Mutating a minibinder against a Parcubacteria Nudix hydrolase domain

The starting design is a 74-residue minibinder that finds no convincing position on its target, a Nudix hydrolase domain-containing protein from the Parcubacteria group. None of these binders was made or tested; all structures and binding effects are predictions.

The target sequence: MREVVGSSPIPSIVKYKNPKVGVAVIIKKSGKILLIKRVGSHGSGTWAPPGGHIDFGESIINCAKRETREEVGIKIKNLKVIGFTEDFFKKEKKHYITIWVDSKWKSGKPKVGNDEMTEIGWFALKNLPKPLFLCFENFIRGGLSKIGRR

The starting binder: SGGDDDDEDDLDEEELDETAKEFAADVDEKIKKNPNGVIVLKALIRFLEEQPGSKLAKKMAKKLREILEKMEQQ

The predicted pose of the binder on its target:
């Protein structure tokens, strides 16, 4: 389900500080991608790939590996940066930039690794679960074919 | 478990250049439609320049600075 701010009279000019930058990881296995069902202050109950914030001094690639291992317990290979999205979470006063990393499953069986998700699963790109997290929905609108060609 | 952290070094220069070009084109397209485009672009550049040792981040930042320069001239 897509969160849509209705006919707000508020201008689109954002009064937030510099956006926070995070990473989201597309993990491919046998024609499917790994998604988690989120729990938290924003996007609860929606499906997204694993991801998180980058630690100081950490590269994008290393962040993607670390977040994947921590959240879902698997190792990945063939990582490549494929795009970005930006999202505004007005209730939380957060402005996020998400860098998207494509990858392939290397080893391990996915399992829930923390309290930030309730479900985990492999889904075909043509049959994704709903509702999708806003950031992932925005990525798909602009970039899903990039996943399929790699 | 994080001992070998530089998988970006496994990409050849052509793959790095193409990745950076594609990323910059995506950024350029999206920020032109965003009233906060300069703020977003600066945040991305700062973030990328804080990735020591990443050839990919350096290439991406260079291309994004070119976009920023064009926007600030207009």

Each variant is built on, and compared with, the best binder so far, the template.

The first variant combines L11M and N34M in loops with M71L in helix 3, none with reliable starting contacts. Adding them should make binding tighter, and this becomes the template. M34 now lies against target F84 and E86. As the only one of the three in steady contact it is the likeliest contributor, though it is not tested alone.

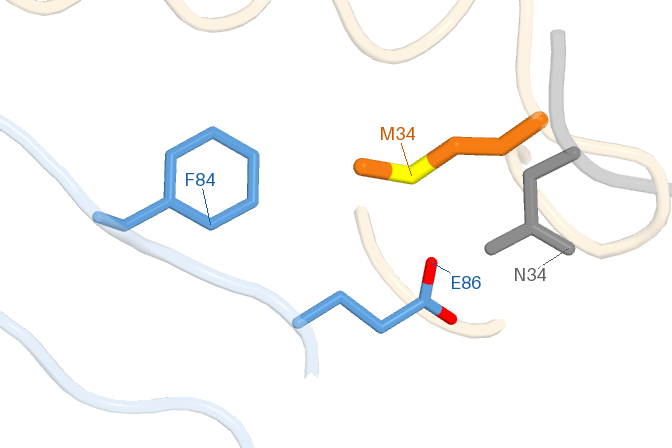
N34M beside target F84 and E86, with the old side chain gray, the new one orange and target residues blue. Each close-up shows one of several predicted models, with close polar atoms joined by dashes; the text counts only contacts that most of the models share.

D26N changes a helix 1 aspartate that grazes target G83 and F84. With it, the binder is predicted to bind far more loosely. It has no settled pose, a larger effect than such light contacts explain.

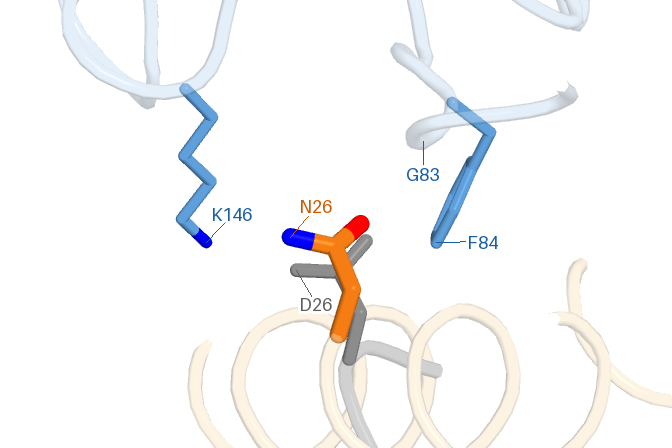
D26N near target G83, F84 and K146.

Next come E8V, A43Y and Q51I. Binder E8 rests on target I61, A43 on target P19, and Q51 on target I60, whose backbone it also hydrogen-bonds. Following these mutations, predicted binding is weaker, with no reliable pose. Isoleucine cannot make that side-chain hydrogen bond, which may be part of the cost.

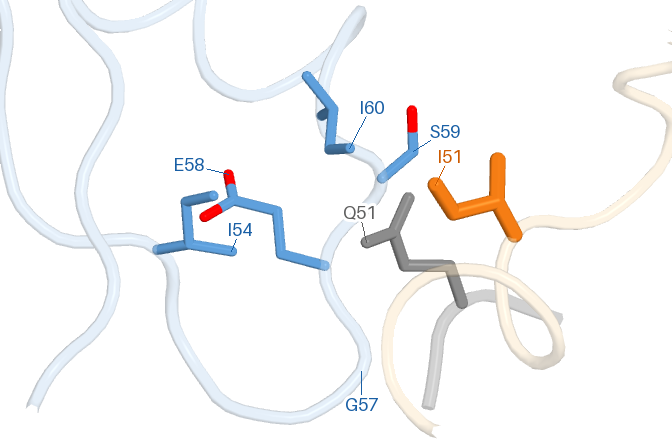
Q51I beside target I54, S59 and I60.

K32P replaces a loop lysine with no steady target contact. The computed verdict is beneficial, and the mutation is kept. Proline makes no lasting contact either, but binder V40 gains packing on target E86 while binder Q51 loses its packing on target I60. A stiffer loop may adjust how the binder sits.

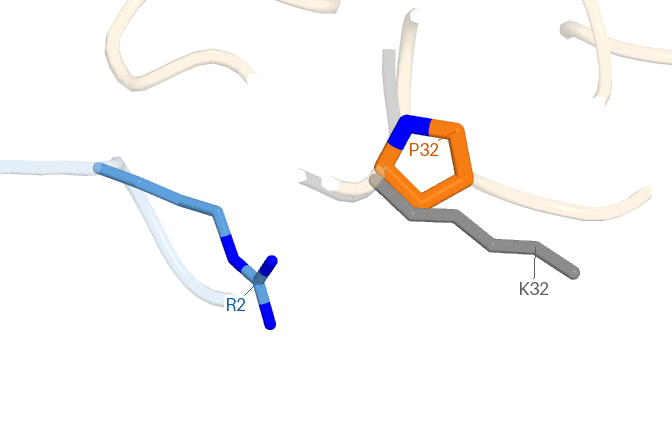
K32P with target R2.

E8Y, F23R and L44V come together. Binder E8 skims the surface around target I61; F23 in helix 1 covers target V81, G83 and F84; L44 in helix 2 meets target F84, I97 and I99. The set is predicted to be highly detrimental, leaving no defined pose. Putting arginine's charge on nonpolar strands is one plausible cause, and valine's shorter reach another.

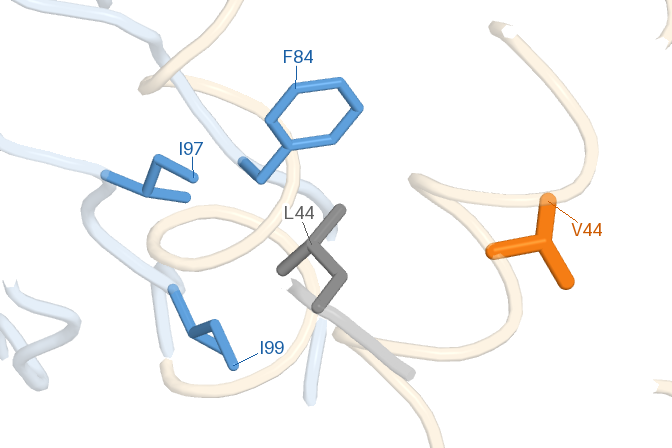
L44V laid onto the template's pose, with target F84, I97 and I99.

Another variant carries T19A, P32W and L44F. Binder T19 brushes target K80 and V81, P32 has no steady partner, and L44 sits on target F84, I97 and I99. These should make binding much weaker. The binder no longer settles, perhaps because phenylalanine crowds the strands or the loop misses its proline.

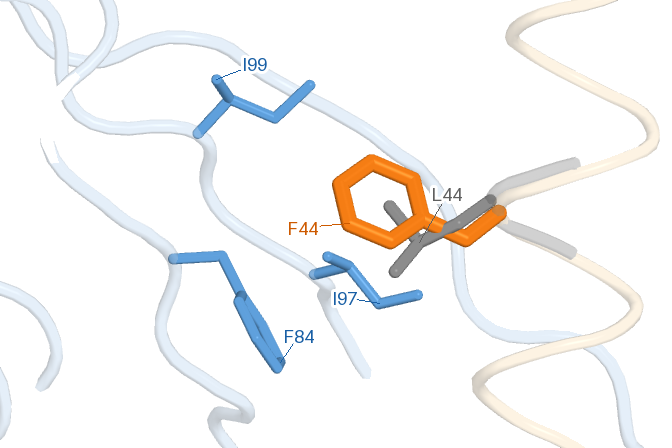
L44F against target F84, I97 and I99.

T19F, V40Y and F47W enlarge three side chains. Binder T19 is peripheral, V40 touches target E86 and I97, and F47 nestles among target V21, I54, I60 and I99. Once they are introduced, the binder is expected to hold far more loosely. Its placement becomes uncertain, suggesting too little room for the added rings.

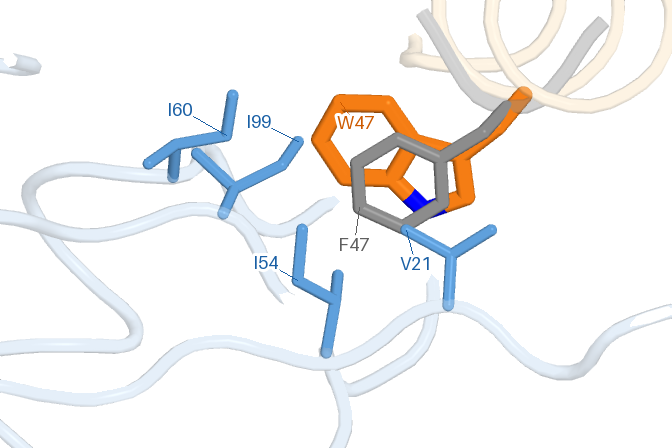
F47W laid onto the template's pose, among target V21, I54, I60 and I99.

D26N returns, now with L41V and L48F in helix 2. In this template D26 lies on target G83, hydrogen-bonds to the target F84 backbone and forms a salt bridge with target K146. Binder L41 has no stable contact, and L48 just reaches target I60. Following the changes, modelled binding is stronger, and all three are carried forward.

N26 only grazes its former partners and V41 stays clear, but F48 meets target I99, binder V40 gains target F84, and binder M60 gains target V81. Added hydrophobic packing may outweigh the lost polar bonds. D26N fared badly alone on an earlier template, so it may simply be tolerated here.

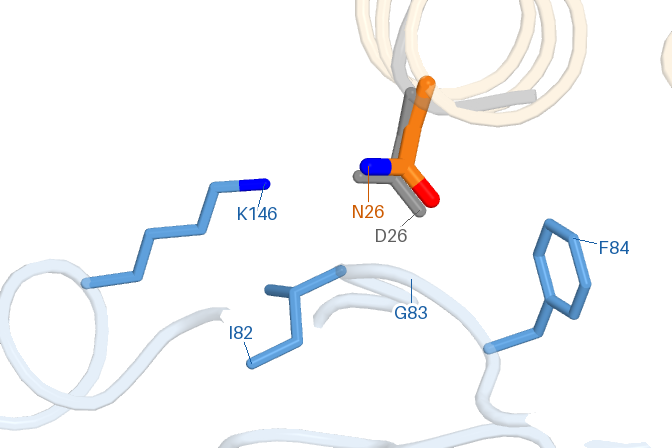
D26N beside target I82, G83, F84 and K146.

E22A, M34N and F47I alter a salt bridge to target K80, the contact with target F84 and E86, and the ring in the hydrophobic pocket, which now includes target V23. The predicted verdict is strongly detrimental, with no dependable pose. Any of these substitutions could be responsible.

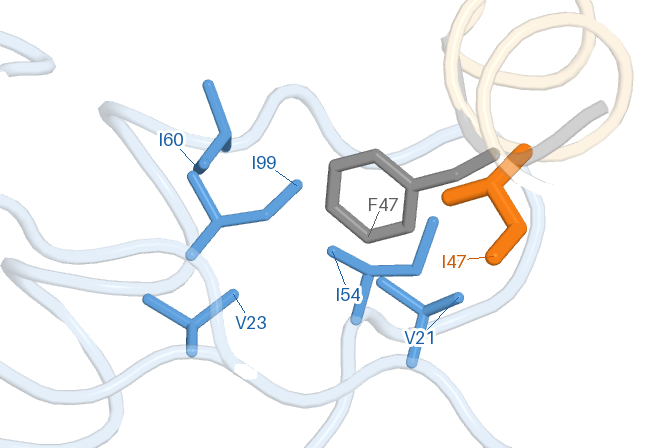
F47I laid onto the template's pose, among target V21, V23, I54, I60 and I99.

E22L and V27I both fall in helix 1, where E22 pairs with target K80 and V27 leans on target F84. Together they are predicted to be very harmful to binding, and no clear pose emerges. Leucine cannot keep the charge pair, and isoleucine may overfill the valine's space.

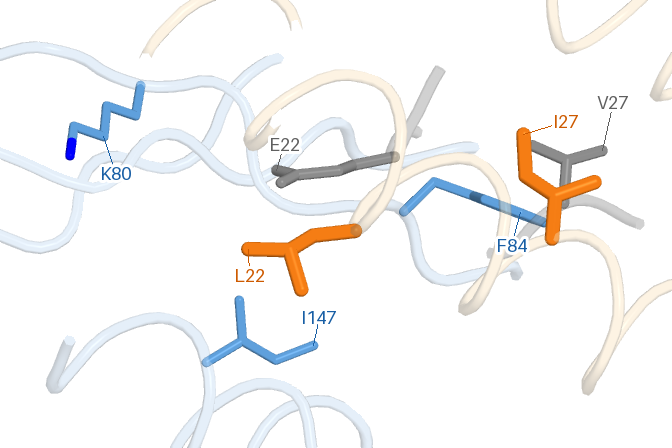
E22L and V27I with target K80, F84 and I147.

Next are D7I, V27L and A43G. Binder D7 lightly touches target I61 and K65, V27 meets target F84, and A43 meets target P19. Adding these should weaken binding greatly. The pose is unresolved; glycine may destabilize helix 2, or leucine may fit poorly at binder position 27.

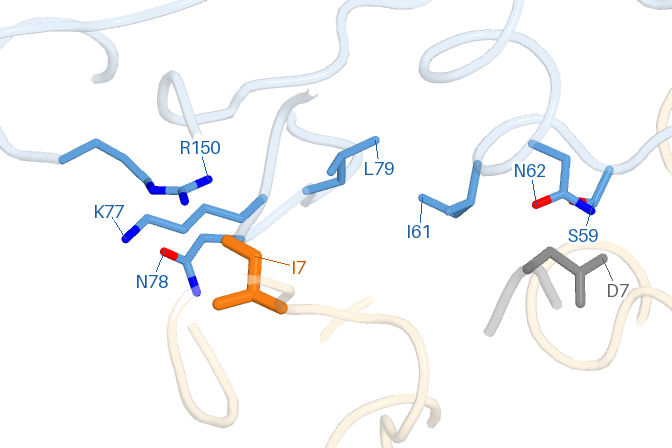
D7I laid onto the template's pose, near target S59, I61 and N62.

M34S and F47M change the methionine on target F84 and E86 and the phenylalanine in the pocket. With both in place, the binder is predicted to bind far more loosely and loses its defined position. Both reduce nonpolar surface, which probably matters at these sites.

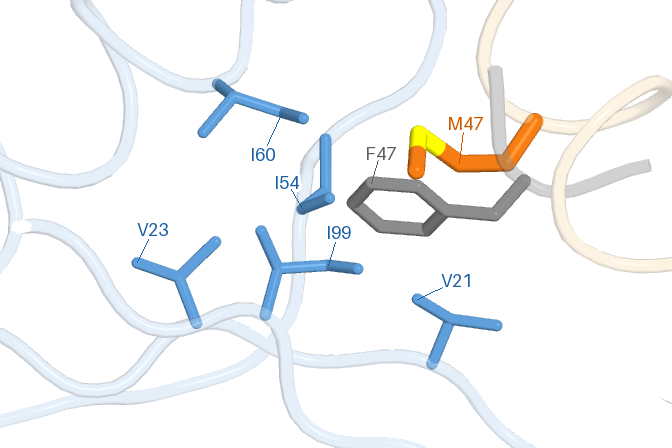
F47M among target V21, V23, I54, I60 and I99.

D7V, T19K and I39A affect two light contacts and the packing of binder I39 on target P19. Afterwards, computed binding is much weaker, with no trustworthy pose. Alanine may give up useful packing, and the new lysine could repel target K80.

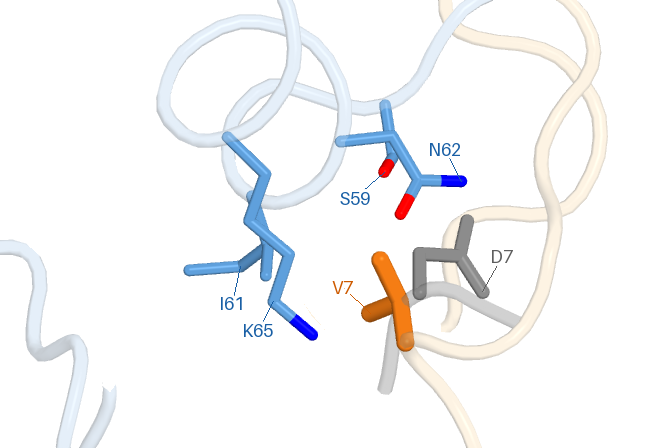
D7V laid onto the template's pose, near target S59, I61, N62 and K65.

D10Q, T19W and F47M involve a loop residue without steady contacts, the threonine near target K80 and V81, and the pocket phenylalanine. The modelled verdict is strongly detrimental, although a pose survives. Q10 stays clear, W19 lies on target I61, L79 and K80, and M47 keeps the pocket contacts except target V23. Binder F48 shifts from target I99 to I60, while binder D5 and E50 gain target K65 and F56, respectively. Poorer pocket filling may outweigh these gains, but the contacts do not settle it.

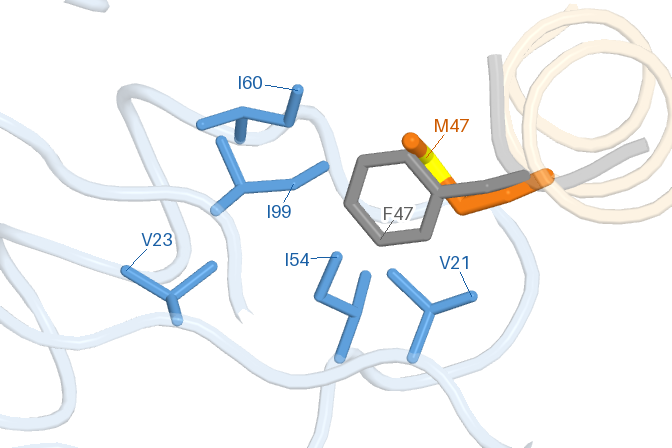
F47M with target V21, V23, I54, I60 and I99.

M60I changes only the helix 3 methionine resting on target V81. It is predicted to be detrimental to binding. The isoleucine makes no steady contact, although binder F48 picks up target I60. The shorter, branched side chain probably cannot reach the strand.

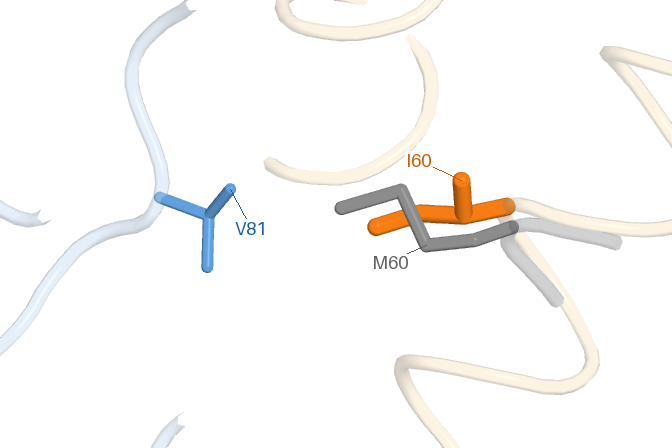
Binder M60I beside target V81.

F23Q, Q51E and P52I come next. Binder F23 covers target V81, G83 and F84; Q51 touches target I54, S59 and I60 and bonds to the last one's backbone; P52 grazes target G57. The trio should make binding far weaker. No firm pose remains, plausibly because an aromatic contact is gone and glutamate lacks glutamine's hydrogen-bond donor.

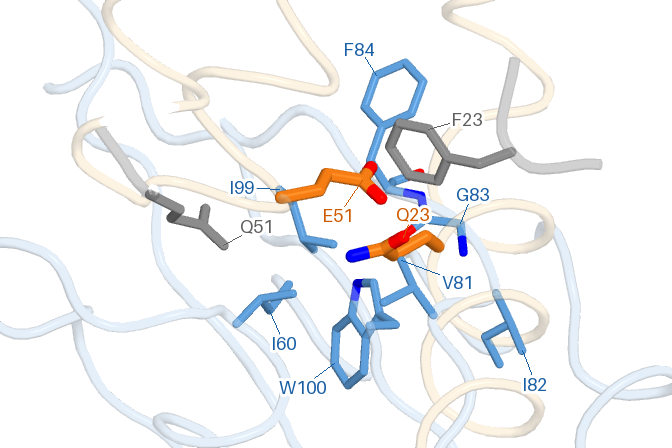
Q51E and F23Q laid onto the template's pose, near target I60, V81, G83 and F84.

K33N and L44M change a loop lysine with no steady partner and a leucine that now packs only against target I99. With them, the binder is predicted to bind more tightly, and both enter the template. N33 stays off the target, M44 spans target F84, I97 and I99, and binder P52 settles onto target G57. Flexible methionine may follow the sheet's surface better, though K33N could also contribute.

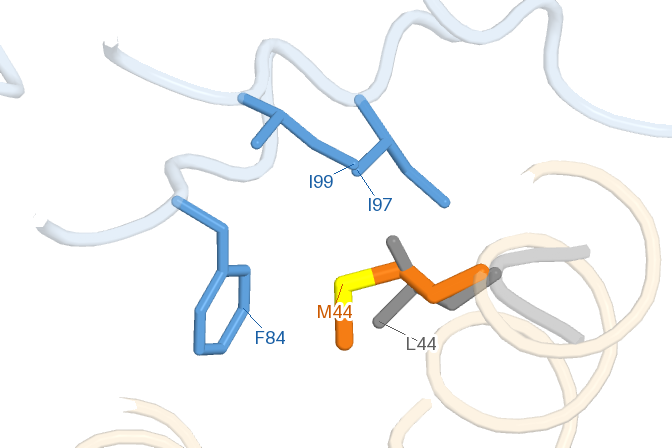
L44M against target F84, I97 and I99.

T19A, A43E and Q51D are tried together. Binder T19 now rests on target K80; A43 skims target P19, V21 and I97; Q51 lies along target E58, S59 and I60, keeping its hydrogen bond. Following these mutations, predicted binding is far weaker, and the pose is undefined. Glutamate may be unwelcome among nonpolar neighbours, and aspartate is a short, charged substitute near target E58.

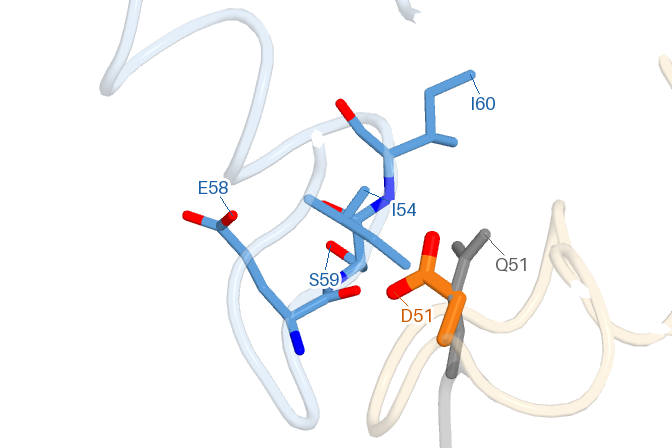
Q51D laid onto the template's pose, beside target I54, E58, S59 and I60.

The best design is therefore the K33N and L44M variant, which also carries L11M, D26N, K32P, N34M, L41V, L48F and M71L. It is predicted to bind far better than the start, with a confidently modelled interface.

Its sequence: SGGDDDDEDDMDEEELDETAKEFAANVDEKIPNMPNGVIVVKAMIRFFEEQPGSKLAKKMAKKLREILEKLEQQ

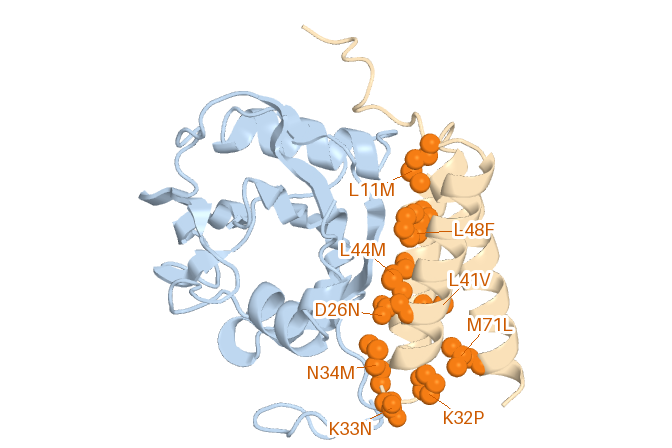
The final complex, with the target pale blue, the binder pale orange and side chains that differ from the start as orange spheres.

The predictions favor a binder that covers the target's hydrophobic strands with closely fitted nonpolar side chains. Binder F47 fills the pocket of target V21, V23, I54, I60 and I99. Binder F23, V27, M34, V40 and M44 gather around target F84, while binder I39 covers target P19 and binder L56 covers target I61. At binder position 60, methionine is preferred to isoleucine, apparently for its reach to target V81.

Around that core they favor matched polar partners: binder Q51 and K30 hydrogen-bonding to the backbone of target I60 and F84, binder N36 to target E86, and binder E22 and D6 pairing with target K80 and K106. Proline at binder position 32 helps without steady contact. They disfavor variants that replace F47, make F23 or M34 polar, enlarge V27 or V40, or give up E22, A43 or Q51, although these warnings come from combined mutations whose individual costs remain uncertain.